Engineer: The target is the NifB/NifX family molybdenum-iron cluster-binding protein from Veillonella montpellierensis.

Target sequence: MKIAVTYENGQIFQHFGKSKQWKVYEVENGRSTTSCVLDVEAEGHTARVQFLMDHHIDTVVCGGIGGPALAALKAANITVYPGHTGDADAVVEQVITGAIVADENYTPHTCHHGKN

Starting antibody Fv, numbered sequentially along each chain: VH: QVQLTESGPGLVAPSQSLSITCTVSGFSLTSDLVHWVRQPPGKGLEWLVVIWDDGGKYYNSALKSRLSISKDNSKSQVFLKMNSLQTDDTAMYYCARSVVLDYWGQGTTLTVSS VL: DIELTQSPATLSVTPGDSVSLSCRASQSVLKFLHWYQQKSHESPRLLIKYASMLMSGIPSRFSGSGSGTDFTLSINSVETEDFGMYFCQQNVGEEPTFGGGTKLEIK

In silico complex, binder last:
Amino acid sequence: MKIAVTYENGQIFQHFGKSKQWKVYEVENGRSTTSCVLDVEAEGHTARVQFLMDHHIDTVVCGGIGGPALAALKAANITVYPGHTGDADAVVEQVITGAIVADENYTPHTCHHGKN
Amino acid sequence: QVQLTESGPGLVAPSQSLSITCTVSGFSLTSDLVHWVRQPPGKGLEWLVVIWDDGGKYYNSALKSRLSISKDNSKSQVFLKMNSLQTDDTAMYYCARSVVLDYWGQGTTLTVSS
Amino acid sequence: DIELTQSPATLSVTPGDSVSLSCRASQSVLKFLHWYQQKSHESPRLLIKYASMLMSGIPSRFSGSGSGTDFTLSINSVETEDFGMYFCQQNVGEEPTFGGGTKLEIK
């Protein structure tokens, strides 16, 4: 299982569409085995969703996320843990252990992508 | 089991307005989005409009001035209105769910004729 | 608008043949390209999402490939129930668009 986090300087980055890095965790037998930080230069949520598909990411942990991005991730069969803050490694550990679960009732940021 | 069902007037005169309803079951309108798509007889598919779970709306730019969309989450209904109908608005009208249009209704036929 | 051009417009085949249907985008749609089947007098049915992800319940003789501007739907060993219209659709931007369709018909 692969978990990706919107990432900056050890922390979960708060804007999905503007995040400059992913931290990717390999998870086996309920434990993170390796992790790496990957740069993302593409703008917008569609390129980010394609990046995650291309890297075979199963799960995303993020802070704020707009409705279009959240819907695109769900349609790509990617599980999303939105609305998190703080230390990336700590939150990912809570996801791995089941101490937190995906919030099906998360209210995305109202996002019309600039134009009506 | 996800279902969408369109209902509408069938026959309408030119210059009048279309009002059609999509009734959904097996999912909540607060958790997913609904599109309208039309298909003129013997022709391809044309996307019209979407209403998002949060009420956000996006329109086919060529038709935006004639389209409106709304919903009633508690009744599981999505409403399409199209004004100033012309004969080339004659088509099958479908509603469909989600960003990838994974479930479609059976469609409702609109004929615009004098 | 992003234009999707499907070719050929009509493809006449015998059951058992293997075929490929083309969809070309006027600009990159990344992998945000989806394939639908529409049989006579039926609603469209989603076959493949995100270029290559086969939907549950769709026979494995269907497959999709491509990214960017050039996409292919392949059917290995066409069966009689496969005849009908095939549409590609993109949703990379705010306004989804469909291709003009390919008719798959019995020779």

All structures and binding outcomes here are computed, not measured.

What does light-chain K31R+F32T do?

Analyst: It is predicted to impair binding severely. In CDR-L1 of the starting template, Lys31 forms a salt bridge with target Asp54 and touches Gln50, also hydrogen-bonding to it through the backbone. Phe32 rests on target Thr46 and Val49. The variant has no reliable docked position. Threonine may be too small to replace the ring, but the two substitutions cannot be judged separately.

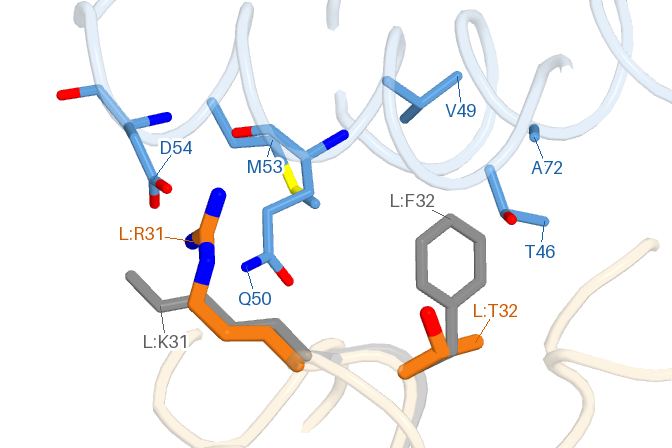
Light-chain K31R+F32T overlaid on the template's pose near target Thr46, Val49, Gln50 and Asp54, with old side chains gray, new ones orange and target residues blue. Throughout, dashed lines are the polar contacts of just the one model drawn; the description keeps to bonds found in a majority of the models.

Engineer: What about heavy-chain G55D?

Analyst: This is predicted to improve binding, and the variant becomes the template. Neither glycine nor aspartate at this CDR-H2 position makes steady contact with the target, so direct contacts don't explain the gain. An effect on loop shape is possible.

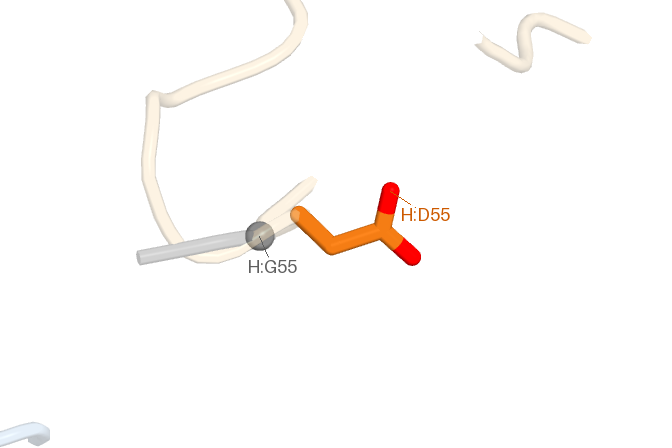
Heavy-chain G55D, with no target residue close enough to be drawn.

Engineer: How does light-chain K31Y fare?

Analyst: Predicted binding is greatly impaired. Lys31 engages target Gln50 and Asp54, whereas with tyrosine the complex cannot be placed with confidence. A bulky, rigid ring may fit poorly beside those polar residues.

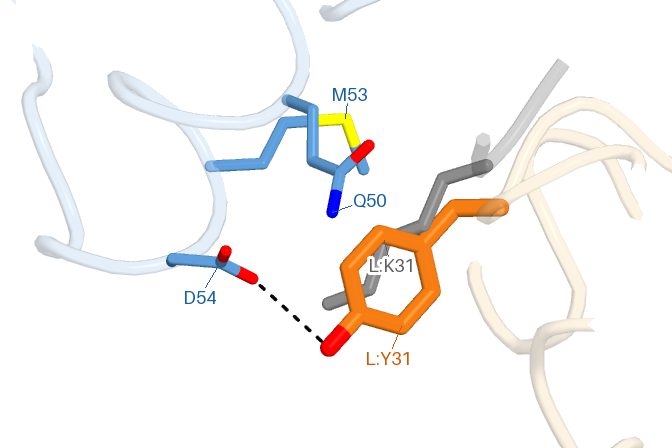
Light-chain K31Y beside target Gln50, Met53 and Asp54.

Engineer: And heavy-chain V100A+light-chain L30A?

Analyst: The pair is predicted to impair binding sharply. Val100 in CDR-H3 meets target Ala75, and Leu30 in CDR-L1 lies against target Thr46 and Gln50. With both trimmed to alanine, no dependable binding mode emerges. Lost nonpolar contact is a likely cause, though either site could be responsible.

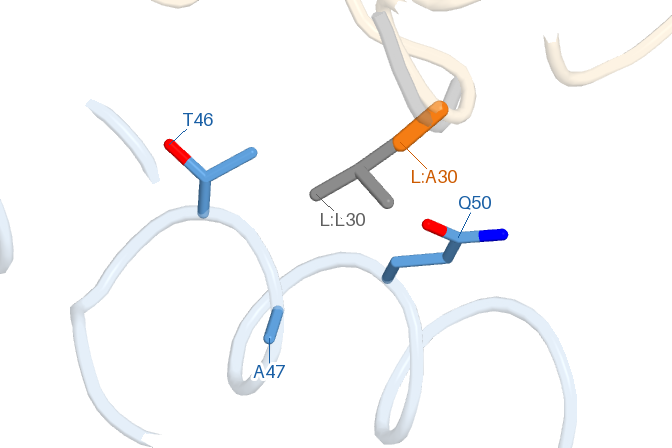
Light-chain L30A near target Thr46, Ala47 and Gln50.

Engineer: What comes of heavy-chain V99I+light-chain F32R?

Analyst: Binding is predicted to be heavily impaired. Val99 in CDR-H3 touches target Ala71, and Phe32 covers target Thr46 and Val49. The variant's placement is uncertain. Putting a charge against that largely nonpolar patch looks more disruptive than adding a methyl group to valine, but neither change is isolated here.

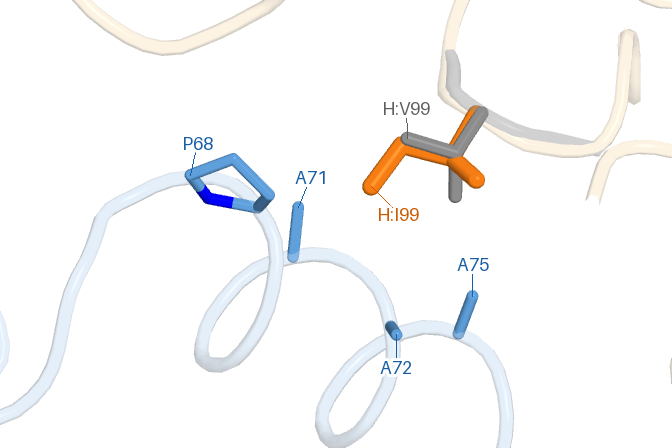
Heavy-chain V99I overlaid on the template's pose near target Pro68, Ala71, Ala72 and Ala75.

Engineer: What happens with heavy-chain Y58M?

Analyst: Methionine is predicted to impair binding badly. In the current template, Tyr58 in CDR-H2 lies against target His112 and His113 and hydrogen-bonds to His113. Methionine only grazes His113. It seems to give up the ring contact and polar bond without supplying anything in their place.

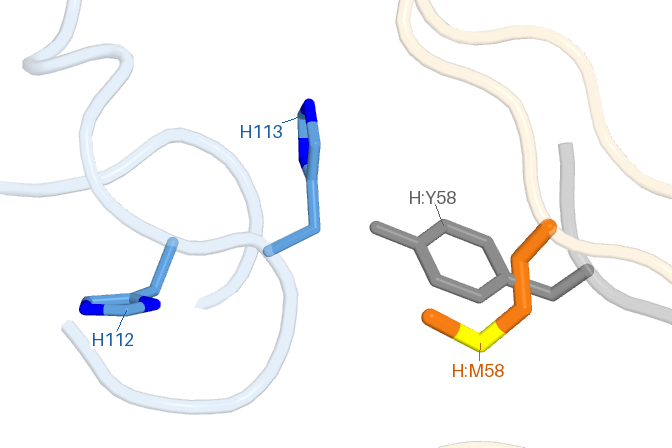
Heavy-chain Y58M with target His112 and His113.

Engineer: And light-chain K49L, in the framework?

Analyst: The prediction is a major impairment of binding. Lys49 touches target Ala75 and hydrogen-bonds to its backbone and to Asn77, where a target helix gives way to a loop. The leucine variant finds no convincing pose. Leucine's side chain cannot donate hydrogen bonds, which probably matters at this site.

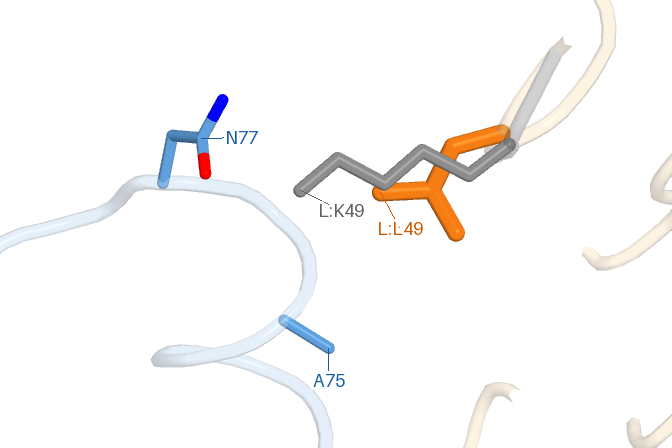
Light-chain K49L overlaid on the template's pose beside target Ala75 and Asn77.

Engineer: What does light-chain L30G do?

Analyst: It is predicted to impair binding severely. Glycine removes the side chain that sits on target Thr46 and Gln50, and the docking becomes unreliable. It may also loosen CDR-L1. Together with the earlier variant containing L30A, this suggests the position needs some bulk.

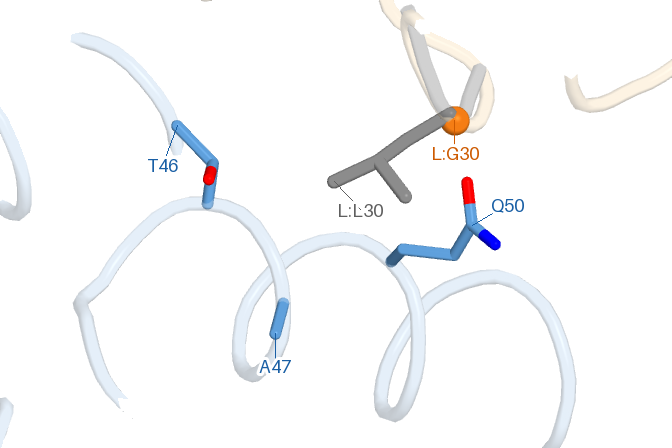
Light-chain L30G overlaid on the template's pose near target Thr46, Ala47 and Gln50.

Engineer: How about light-chain F32D?

Analyst: A large impairment of binding is predicted. Phe32's contact with target Thr46 and Val49 gives way to a complex with no trustworthy arrangement. Aspartate is short and costly to strip of water, so it is probably a poor cover for this helical surface. Here the loss belongs to position 32 alone.

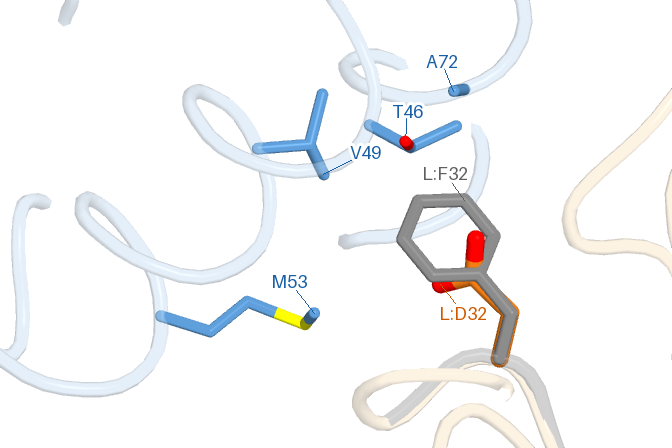
Light-chain F32D overlaid on the template's pose near target Thr46, Val49, Met53 and Ala72.

Engineer: What is the result for heavy-chain W52Q?

Analyst: Glutamine is predicted to impair binding greatly. Trp52 in CDR-H2 spreads across target Gly67, Pro68, Ala71 and His112, while glutamine keeps only Pro68. Glycine, proline and alanine offer a shallow surface that a broad ring likely covers better than a narrow polar side chain.

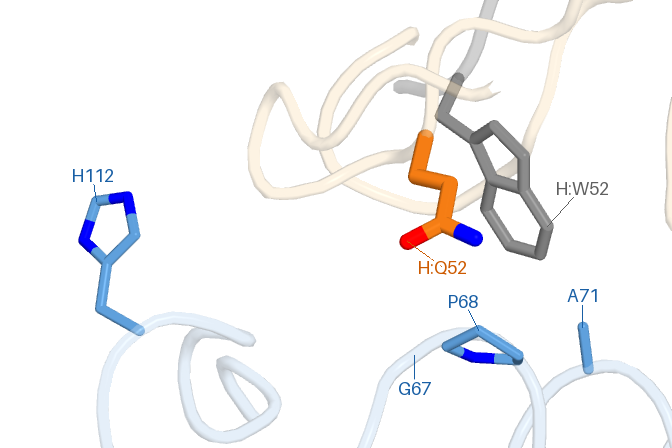
Heavy-chain W52Q with target Gly67, Pro68, Ala71 and His112.

Engineer: And light-chain P96L?

Analyst: Predicted binding is strongly impaired. Pro96 in CDR-L3 has no steady target contact, yet the leucine variant cannot be docked reliably. Contacts don't account for this. Proline may help shape the loop or its fit against the heavy chain.

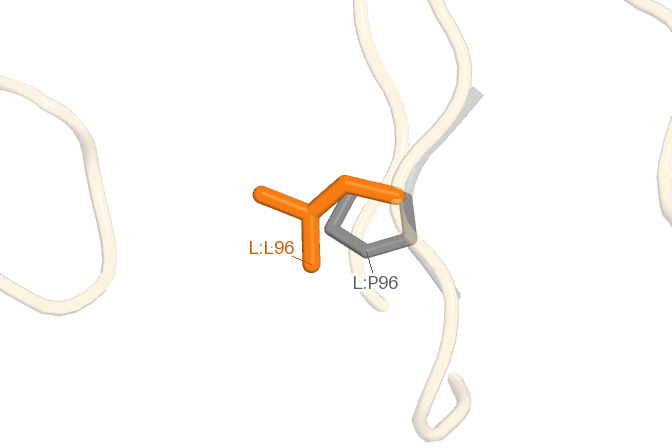
Light-chain P96L, with no target residue near enough to be shown.

Engineer: What about heavy-chain Y58F+light-chain F32N?

Analyst: Together they are predicted to impair binding drastically. Phenylalanine lacks the hydroxyl of Tyr58, which hydrogen-bonds to target His113, and asparagine replaces the ring on target Thr46 and Val49. No clear pose results. Given the effect of F32D, position 32 could be enough to explain this, leaving Y58F unresolved.

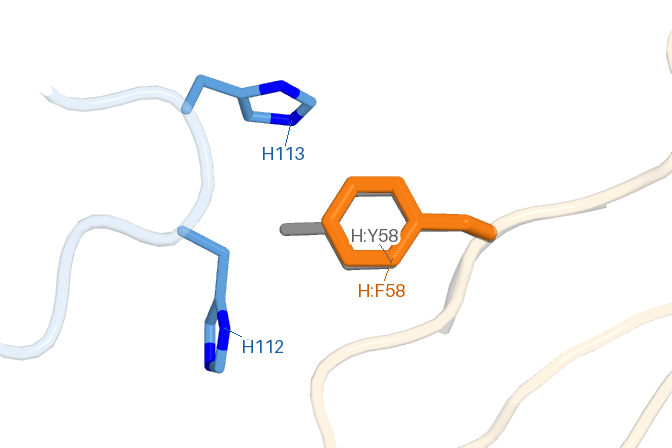
Heavy-chain Y58F overlaid on the template's pose beside target His112 and His113.

Engineer: How does light-chain F32Y+V92Y turn out?

Analyst: This too is predicted to impair binding by a wide margin. Phe32 and CDR-L3's Val92 both touch target Thr46, and with tyrosines in their place the pose is poorly defined. The added bulk may crowd that shared spot, but the pair doesn't show whether either tyrosine would be tolerated alone.

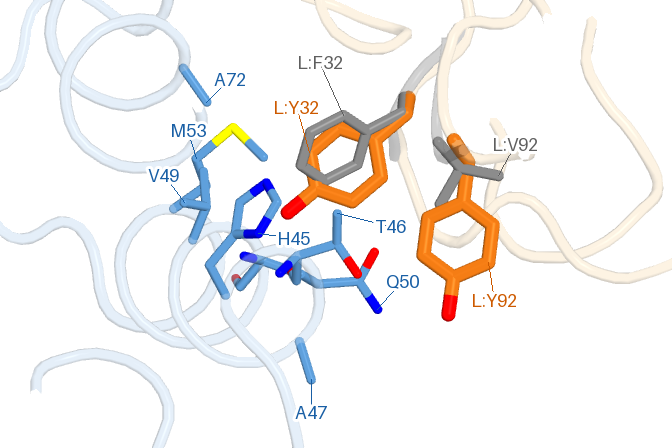
Light-chain F32Y+V92Y overlaid on the template's pose near target His45, Thr46, Val49 and Gln50.

Engineer: What does light-chain K31S do?

Analyst: Serine is predicted to improve binding, and it joins heavy-chain G55D in the template. It keeps the backbone hydrogen bond to target Gln50 and adds a side-chain one, while lysine's packing on Gln50 and salt bridge to target Asp54 disappear. Light-chain Met53 also trades contact with target Asn77 for target Met53.

The salt bridge is evidently dispensable in the model, so its loss alone is unlikely to explain K31Y. A small hydrogen-bonding residue seems to suit this spot better than a large one.

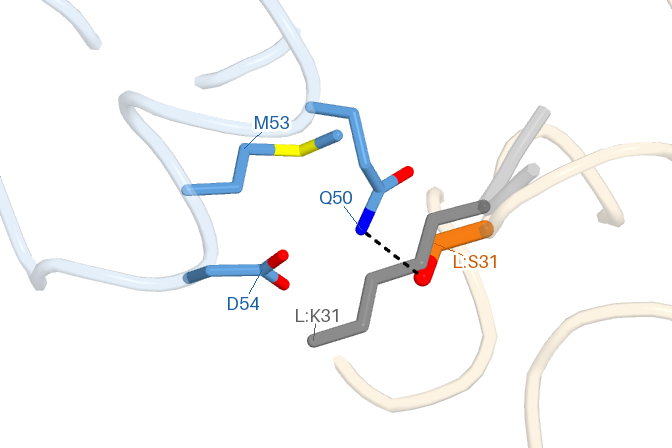
Light-chain K31S beside target Gln50, Met53 and Asp54.

Engineer: And heavy-chain D54A+Y58D?

Analyst: The combination is predicted to improve binding, and both substitutions enter the template. Heavy-chain Asp54 hydrogen-bonds to target His112, whereas alanine makes no steady contact. Tyr58 by now only brushes His112, and Asp58 instead lies against target Lys115 and forms a salt bridge with it.

That charge pair, which methionine could not offer, is a plausible source of the gain, although neither substitution appears alone. Tyrosine also has less contact to lose than in the earlier template.

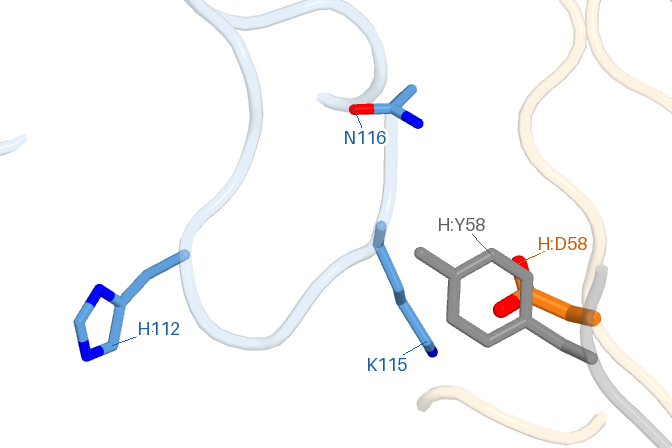
Heavy-chain Y58D with target His112, Lys115 and Asn116.

Engineer: What about heavy-chain G56V?

Analyst: Predicted binding is essentially unchanged, so the template keeps glycine. Gly56 in CDR-H2 has no steady target contact, and valine reaches target His112. The new contact apparently adds little, or is offset by a cost to the loop's shape.

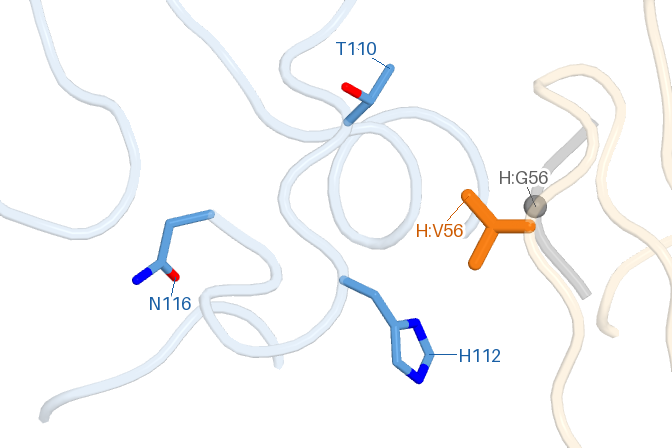
Heavy-chain G56V near target Thr110, His112 and Asn116.

Engineer: And heavy-chain W52Y?

Analyst: Tyrosine is predicted to impair binding, so Trp52 stays. In this template tryptophan rests only on target Pro68, and tyrosine does the same, so the contacts don't explain the difference. As with W52Q, the smaller side chain may cover the surface less fully.

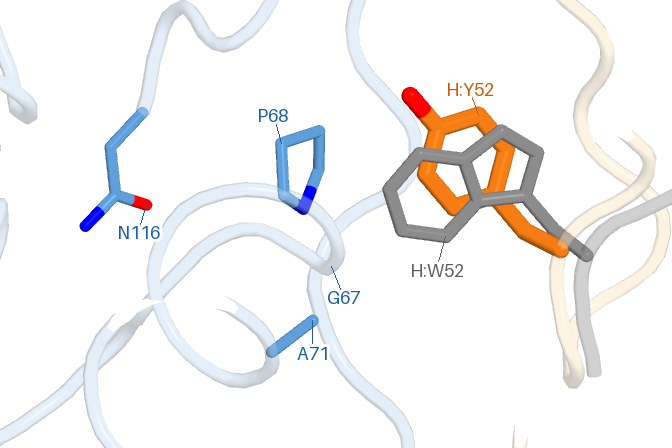
Heavy-chain W52Y near target Gly67, Pro68, Ala71 and Asn116.

Engineer: Which design is best overall?

Analyst: The one carrying heavy-chain D54A+G55D+Y58D and light-chain K31S. It is predicted to bind far better than the starting antibody, with a confidently modelled interface.

Its sequence is: VH: QVQLTESGPGLVAPSQSLSITCTVSGFSLTSDLVHWVRQPPGKGLEWLVVIWDADGKDYNSALKSRLSISKDNSKSQVFLKMNSLQTDDTAMYYCARSVVLDYWGQGTTLTVSS VL: DIELTQSPATLSVTPGDSVSLSCRASQSVLSFLHWYQQKSHESPRLLIKYASMLMSGIPSRFSGSGSGTDFTLSINSVETEDFGMYFCQQNVGEEPTFGGGTKLEIK

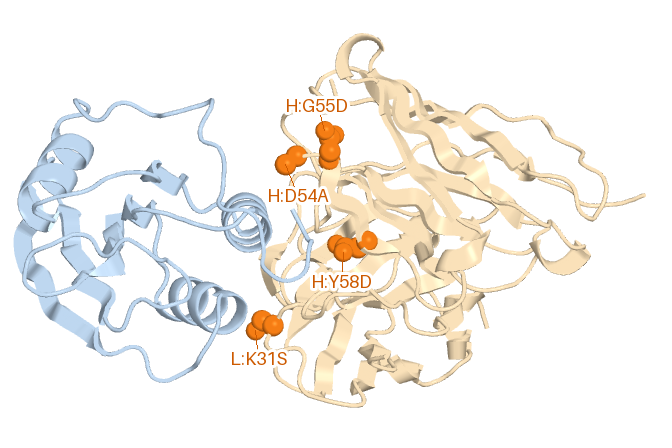
The whole final complex, with the target pale blue, the antibody pale orange and side chains that differ from the start as orange spheres.

Engineer: What does this target want from a binder?

Analyst: The predictions favor nonpolar cover over its helices. Light-chain Leu30, Phe32 and Val92 gather around target Thr46, with Leu30 extending to Gln50 and Phe32 to Val49. Heavy-chain Trp52, Val99 and Val100 meet target Pro68, Ala71 and Ala75, respectively. The evidence is clearest for Leu30, Phe32 and Trp52, since those valines change only in pairs. Light-chain Tyr50 lies on target Met53, Ala75 and Ala76 and hydrogen-bonds to the Ala72 backbone, but is never varied.

Around that core, the predictions favor well-placed polar groups: a small serine at light-chain 31 for target Gln50, and a lysine at light-chain 49 for the target's Ala75 backbone and Asn77. Aspartate at heavy-chain 58, accompanied by Ala54, pairs with target Lys115. Heavy-chain Asp55 and light-chain Pro96 are also favored despite making no steady contact.

They disfavor shrinking light-chain Leu30 or heavy-chain Trp52, placing a charge at light-chain 32 or a bulky ring at light-chain 31, and exchanging a hydrogen-bonding side chain for a purely nonpolar one at light-chain 49.